The target is NrdI from Brucella melitensis biotype 2.

Target sequence: MSLIVYFSSRSGNTHRFVERLGVRSSRIPLEASGALQVREPFVLVTPTYGGGSTKGAVPNPVIRFLNDADNRALIRGVIAAGNSNFGEAFCIAGNIISAKCGVPYLYRFELLGTAEDVGNVRNGMEQFWTRQTQA

Starting minibinder sequence: QELTSSEIQRKIKEELRKKAEKYGNRDAKFVLEQIERNEEFKRFSKEDLEWFLEFLEKNPKSSNFGFAYGYLIQQQ

Co-folded model of the target and the binder:
Amino acid sequence: MSLIVYFSSRSGNTHRFVERLGVRSSRIPLEASGALQVREPFVLVTPTYGGGSTKGAVPNPVIRFLNDADNRALIRGVIAAGNSNFGEAFCIAGNIISAKCGVPYLYRFELLGTAEDVGNVRNGMEQFWTRQTQA
Amino acid sequence: QELTSSEIQRKIKEELRKKAEKYGNRDAKFVLEQIERNEEFKRFSKEDLEWFLEFLEKNPKSSNFGFAYGYLIQQQ
Repeated sequence: MSLIVYFSSRSGNTHRFVERLGVRSSRIPLEASGALQVREPFVLVTPTYGGGSTKGAVPNPVIRFLNDADNRALIRGVIAAGNSNFGEAFCIAGNIISAKCGVPYLYRFELLGTAEDVGNVRNGMEQFWTRQTQA
Repeated sequence: QELTSSEIQRKIKEELRKKAEKYGNRDAKFVLEQIERNEEFKRFSKEDLEWFLEFLEKNPKSSNFGFAYGYLIQQQ
């Protein structure tokens, strides 16, 4: 029942993180012509852009994906990757999406993440979904 | 003798701060920053605050505080 939806640039950092999770996932296309539609609740994993500012911090493909009302209705949380060089804007895409979509900001990590980050997110996703399905 | 909601909130912040600063727990730092950034934590029920404090105490080395906090946010 758990689904991760994620965006990753051509560098593949976020893609590699999500592959290591081993959780069922769907990748947001880089290009607008490849729109993704989801049909079940999901947690979003997104990198943070913007180079240290809030402007442009959320990747455009993620914005397009969440502007679809059917997709937007199904987001249940956000996880953000970032670059520590962004200072105060580290992983700020998570804050922005959490506020705009009204969903919790669950976890943040640097770049492609460590093995510890993978374990933490895998365990946390399992607990998060178990709690929701038993409510 | 029961603690008030305000007393439980203070204990939660103390536990998160200790884990973040003394033991370097990045997840505790992350949750503490969220609590200080917004007002949702102040509106948690006493029962939710008690659950979260117990979670922190029973899982001193956890890195799932963000997911647990996120669950409580979602229940509001």

All structures here are computed, so read every effect on binding as a prediction rather than a measurement.

The first mutant carries Q9R, in the binder's helix 1, where Q9 has no lasting contact with the target. Predicted affinity comes out about level. R9 does not engage the target either, which probably explains why the added positive charge matters so little. The starting design remains the running best.

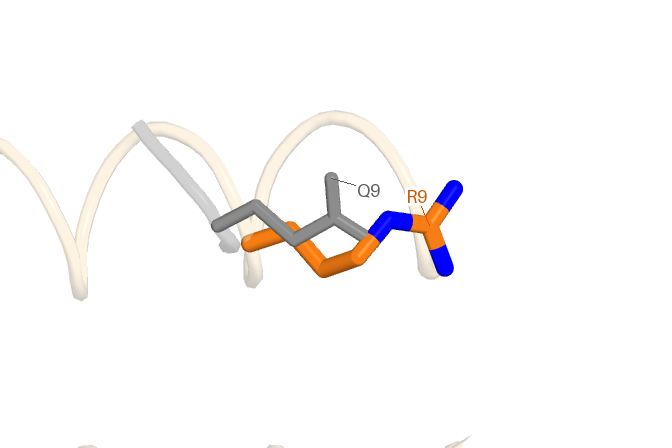
Q9R, with the old side chain in gray and the new one in orange; target residues, blue in close-ups, are too distant to appear here. Dashes in these pictures mark polar contacts in a single prediction; only those that persist from model to model count as bonds in the text.

The next mutant is E33R+G66I+I73L. In binder helix 2, E33 forms a salt bridge with target R108. In helix 5, G66 grazes target Y105 and L106, and I73 rests against target P104. Relative to the running best, the combination is predicted to be highly detrimental to binding. The mutant cannot be placed reliably on the target. Charge repulsion at position 33 and crowding at 66 are plausible causes, but neither is isolated here.

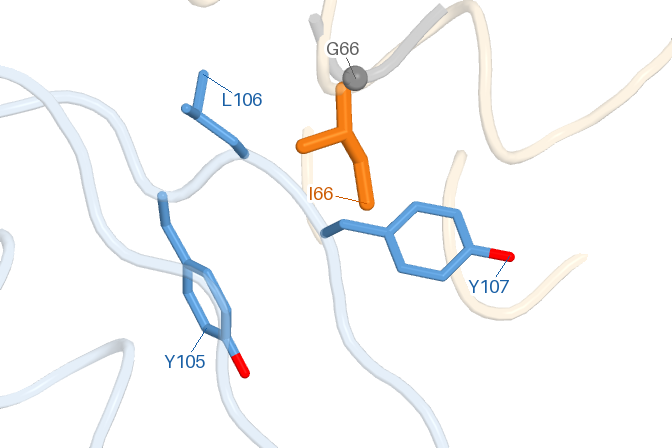
G66I beside target Y105, L106 and Y107.

E33P replaces only the glutamate that pairs with target R108. Of the two, the running best and this mutant, the better predicted binder is the running best. P33 keeps no stable contact with the target. The missing salt bridge is a likely reason, although proline, which lacks a backbone amide hydrogen, may also disturb helix 2.

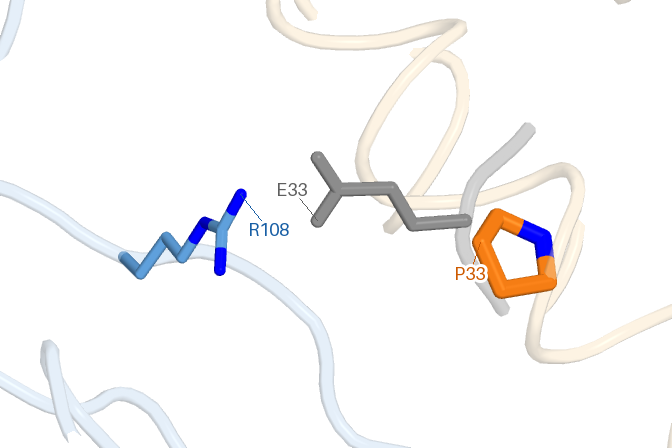
E33P with target R108.

In Q34H+F55V+I73L, the changes span three binder helices. Q34, in helix 2, hydrogen-bonds to the backbone of target Y105; F55, in helix 4, brushes target Q127 and R131; and I73 lies against target P104. Were the binder to take on these changes, the expected result would be a large loss of binding. No dependable bound arrangement emerges, so there are no new contacts to show which change is responsible.

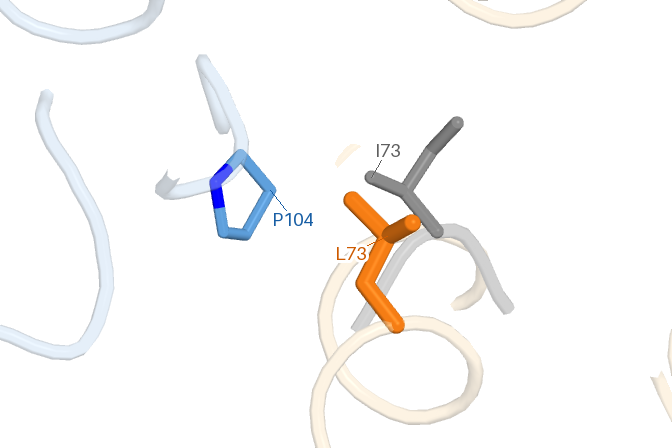
I73L next to target P104.

F30V+W51Y+G66M alters two aromatic residues and a glycine. F30, in binder helix 2, lies across target Y105, L106, Y107 and R108. W51, in helix 4, leans on target R131, while G66 skims target Y105 and L106. The computed effect on binding, judged against the running best, is a large reduction.

The binder shifts on the target. V30 reaches only Y105, Y51 has no steady partner, and M66 covers the stretch that F30 held. Binder D27 replaces E33 in the salt bridge to target R108, but binder R26 brings a like charge against that arginine. Binder S63 also loses target N120, and binder F67 loses target I79. Removing bulk at 30 while adding it at 66 may force a poorer fit.

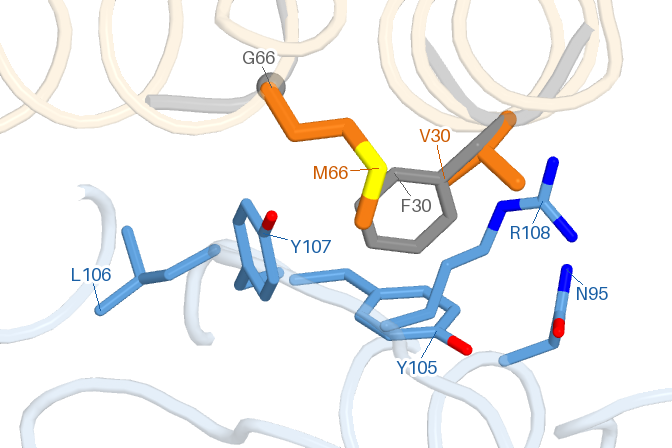
F30V and G66M near target N95 and Y105 through R108, with the old binder overlaid on the new pose.

F67Y adds a hydroxyl to a ring in binder helix 5 that nestles among target I79, L106, Y107, V121, G124, M125 and F128. Predicted affinity goes sharply down. Y67 retains only L106, Y107 and G124, and binder I73 comes away from target P104. This largely nonpolar pocket probably offers the hydroxyl neither room nor a hydrogen bond to repay the cost of leaving water.

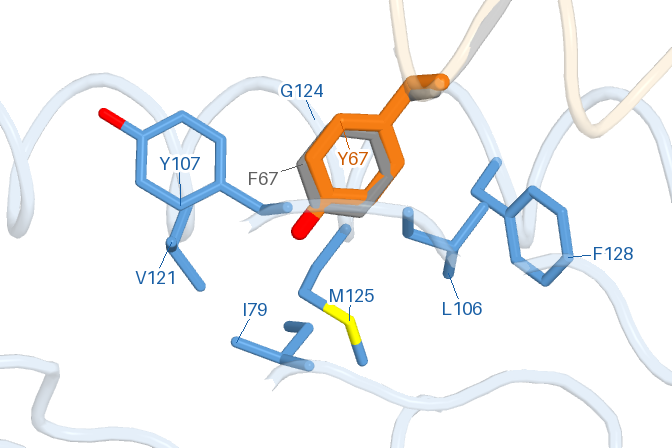
F67Y among target I79, L106, Y107, V121, G124, M125 and F128.

F67N exchanges the same pocket-filling ring for a small amide. Compared with the running best, it is expected to be very harmful to binding. The modelled mutant finds no convincing position on the target. Asparagine is probably both too short and too polar to stand in for phenylalanine.

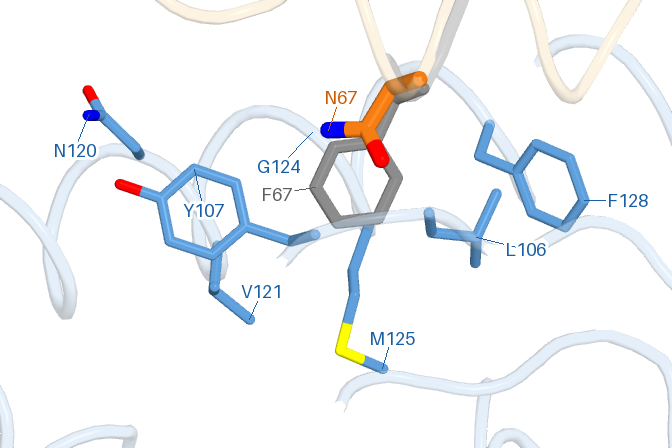
F67N with nearby target residues, including L106, Y107, V121 and M125.

Q74L lies farther along binder helix 5. Q74 hydrogen-bonds to target Q132 and the backbone of target R76, and sits against target P104 and F128. Between the running best and this mutant, the stronger predicted binder is the mutant. L74 gives up the hydrogen bonds and fits against R76, P104 and F128. Leucine seems to suit the proline and aromatic rings, and the lost bonds may be worth little because water can replace them. Q74L is carried forward as the running best.

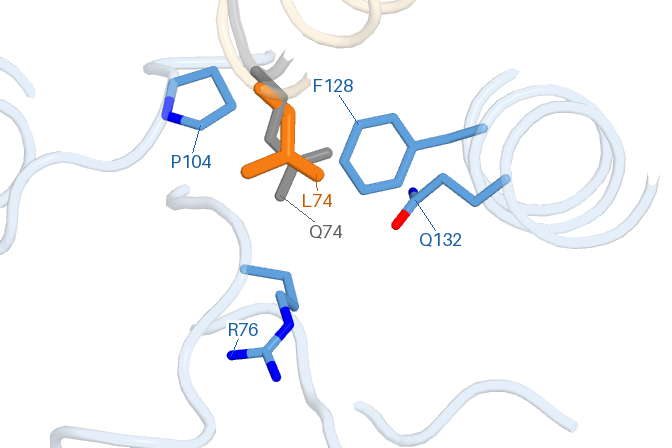
Q74L amid target R76, P104, F128 and Q132.

On this new background, F67V replaces the ring lodged between target residues such as L106 and M125. If the binder adopted it, the predicted result would be a severe loss of binding. Its placement on the target is uncertain. Valine is nonpolar, so hydrophobicity alone appears insufficient: the pocket probably needs phenylalanine's size and shape too.

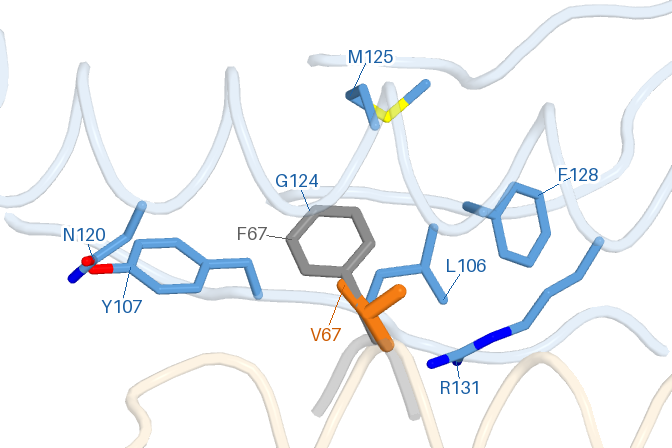
F67V with surrounding target residues, including L106, Y107, M125 and F128.

E33L+Y71F+L74F changes the binder's partner for target R108 along with two helix 5 residues. Y71 contacts target F128, R131 and Q132, and L74 contacts target R76, P104 and F128. Set against the running best, the modelled effect is a steep reduction in binding. L33 hardly reaches R108, F71 keeps only F128, and F74 keeps only R76. All three sites lose contact, so the cost may be shared.

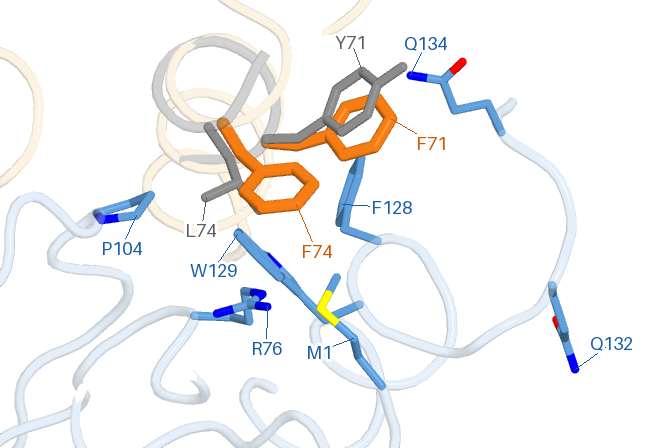
L74F and Y71F with target residues including R76, P104, F128 and Q132.

Y71A trims to a methyl group the binder tyrosine that lies on target F128, R131 and Q132. Predicted affinity stays roughly flat. A71 still meets F128 and R131, and its backbone hydrogen-bonds to Q132, although binder F67 loses touch with target F128. The helix apparently sits close enough for alanine to serve. The running best keeps Y71.

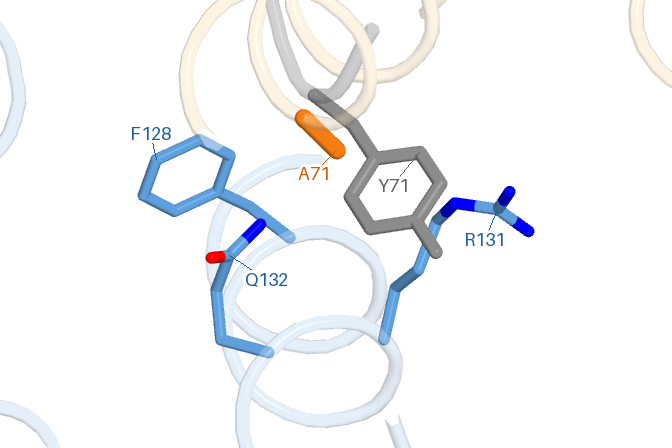
Y71A facing target F128, R131 and Q132.

S63F+N64H+L74Y involves a binder loop and helix 5. In the loop, S63 rests on target N120, and N64 lightly touches target N120, N123, G124 and Q127. L74 sits against target R76, P104 and F128. Relative to the running best, this set is predicted to be strongly detrimental to binding. F63 only skims target Y107 and N120, while H64 meets N123. Y74 contacts and hydrogen-bonds to R76 but leaves P104 and F128. As with F74, an aromatic ring may be too large here, though neither is tested alone.

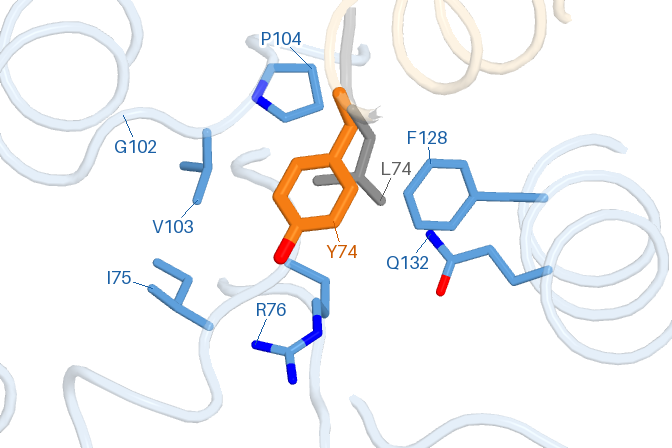
L74Y with target residues including R76, P104, F128 and Q132.

F55Y+N64I+Y71A acts on helix 4, the loop and helix 5 of the binder. F55 only just reaches target R131, N64 brushes target N120, N123, G124 and Q127, and Y71 lies on target F128, R131 and Q132. Of the running best and this mutant, the one predicted to bind better is the mutant.

Y55 hydrogen-bonds to Q127, I64 settles against N120, N123 and G124, and A71 retains F128 and R131. Binder S63 loosens from target N120, and binder F67 from target F128. Since Y71A alone is about neutral, the gain probably comes from the new hydroxyl at 55, the closer packing at 64, or both. All three changes join Q74L in the running best.

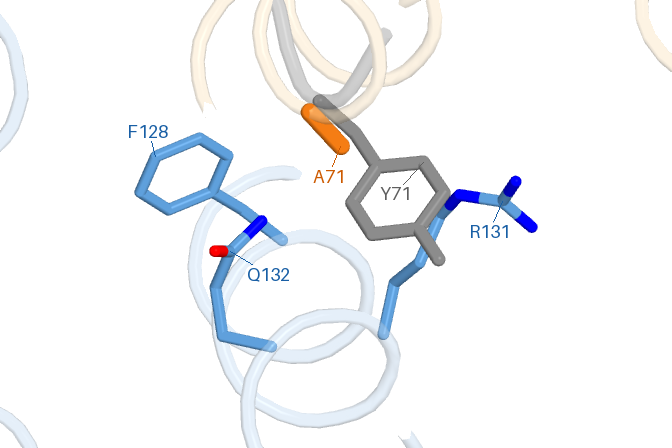
Y71A within the combined mutant, beside target F128, R131 and Q132.

S63Q lengthens a binder loop residue that now makes only glancing contact with target Y107, E116 and N120. Were the binder to accept it, the expected result would be little change in binding. Q63 lies against N120, but that contact may be too modest to outweigh restraining a flexible side chain. S63 stays.

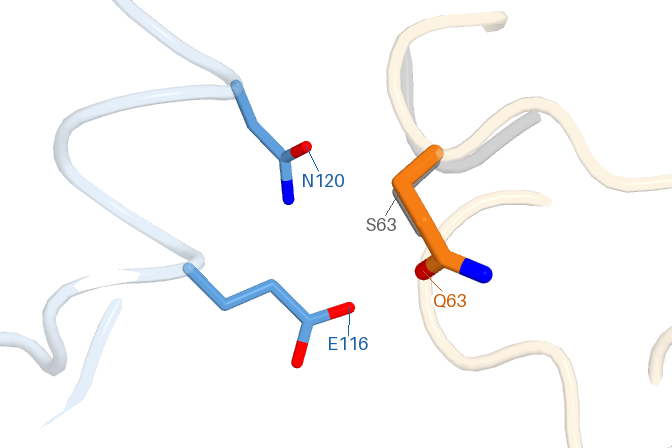
S63Q near target E116 and N120.

Q75K, in binder helix 5, replaces a glutamine that hydrogen-bonds to target R131. Its predicted effect on binding, judged against the running best, is about neutral. K75 holds no persistent target contact, suggesting that this hydrogen bond near the chain's end contributes little. The change is not kept.

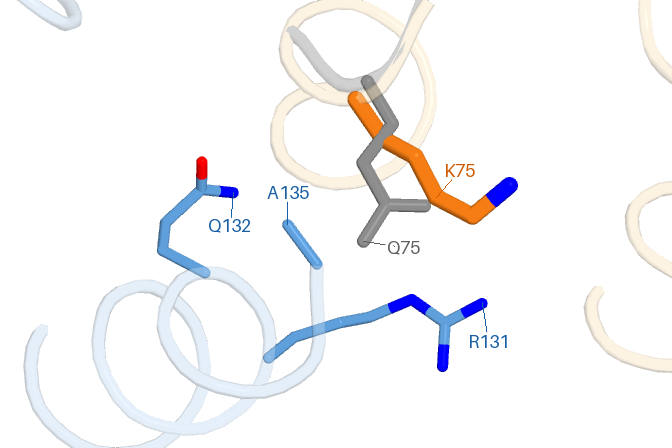
Q75K alongside target R131, Q132 and A135.

G66M, on its own, adds a long side chain where binder helix 5 passes close to target Y105 and L106. Predicted affinity falls steeply. M66 presses on target L106 and Y107, while binder F30 loses target L106, Y107 and R108. Binder D27 gains a salt bridge to R108 and binder Y55 packs against target Q127, without making up the difference. Methionine appears to displace F30, consistent with the poor showing of both earlier mutants that enlarge position 66.

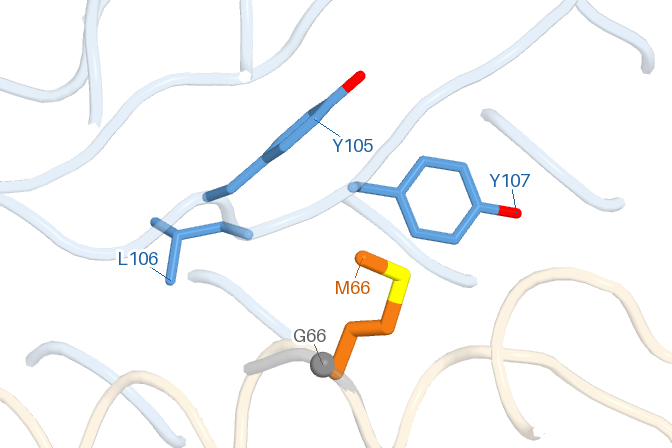
G66M against target Y105, L106 and Y107.

The best design overall carries F55Y+N64I+Y71A+Q74L. It is predicted to bind far better than the starting design, and its interface is modelled with confidence.

Final sequence: QELTSSEIQRKIKEELRKKAEKYGNRDAKFVLEQIERNEEFKRFSKEDLEWFLEYLEKNPKSSIFGFAYGALILQQ

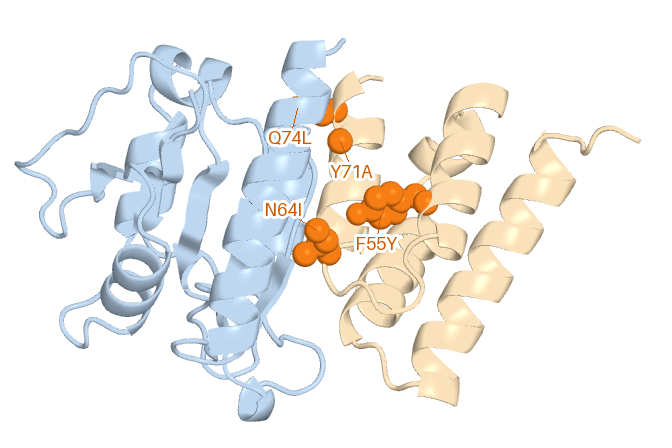
The whole final complex, with the target in pale blue, the binder in pale orange and the side chains that differ from the start as orange spheres.

The predictions favor a binder anchored by phenylalanine at 67, in the pocket lined by target I79, L106, Y107, V121, G124 and M125. They favor an acidic residue at 33 opposite target R108 and a medium-sized aliphatic one, leucine, at 74 against target P104 and F128. Less directly, they support an aromatic ring at 30 across target Y105 through R108, with glycine at 66 leaving it room. Tyrosine at 55 and isoleucine at 64 suit the target helix bearing N120 and Q127, though their separate contributions are unknown. Binder Q34, W51 and I73 also line the interface, but are only changed in combinations, and binder D48 forms an untested salt bridge with target R131.

The binder tolerates arginine at 9, glutamine at 63, alanine at 71 and lysine at 75 with little predicted effect. The predictions argue against shrinking F67 or making it polar, adding bulk at 66, placing proline at 33 and, more tentatively, putting an aromatic ring at 74.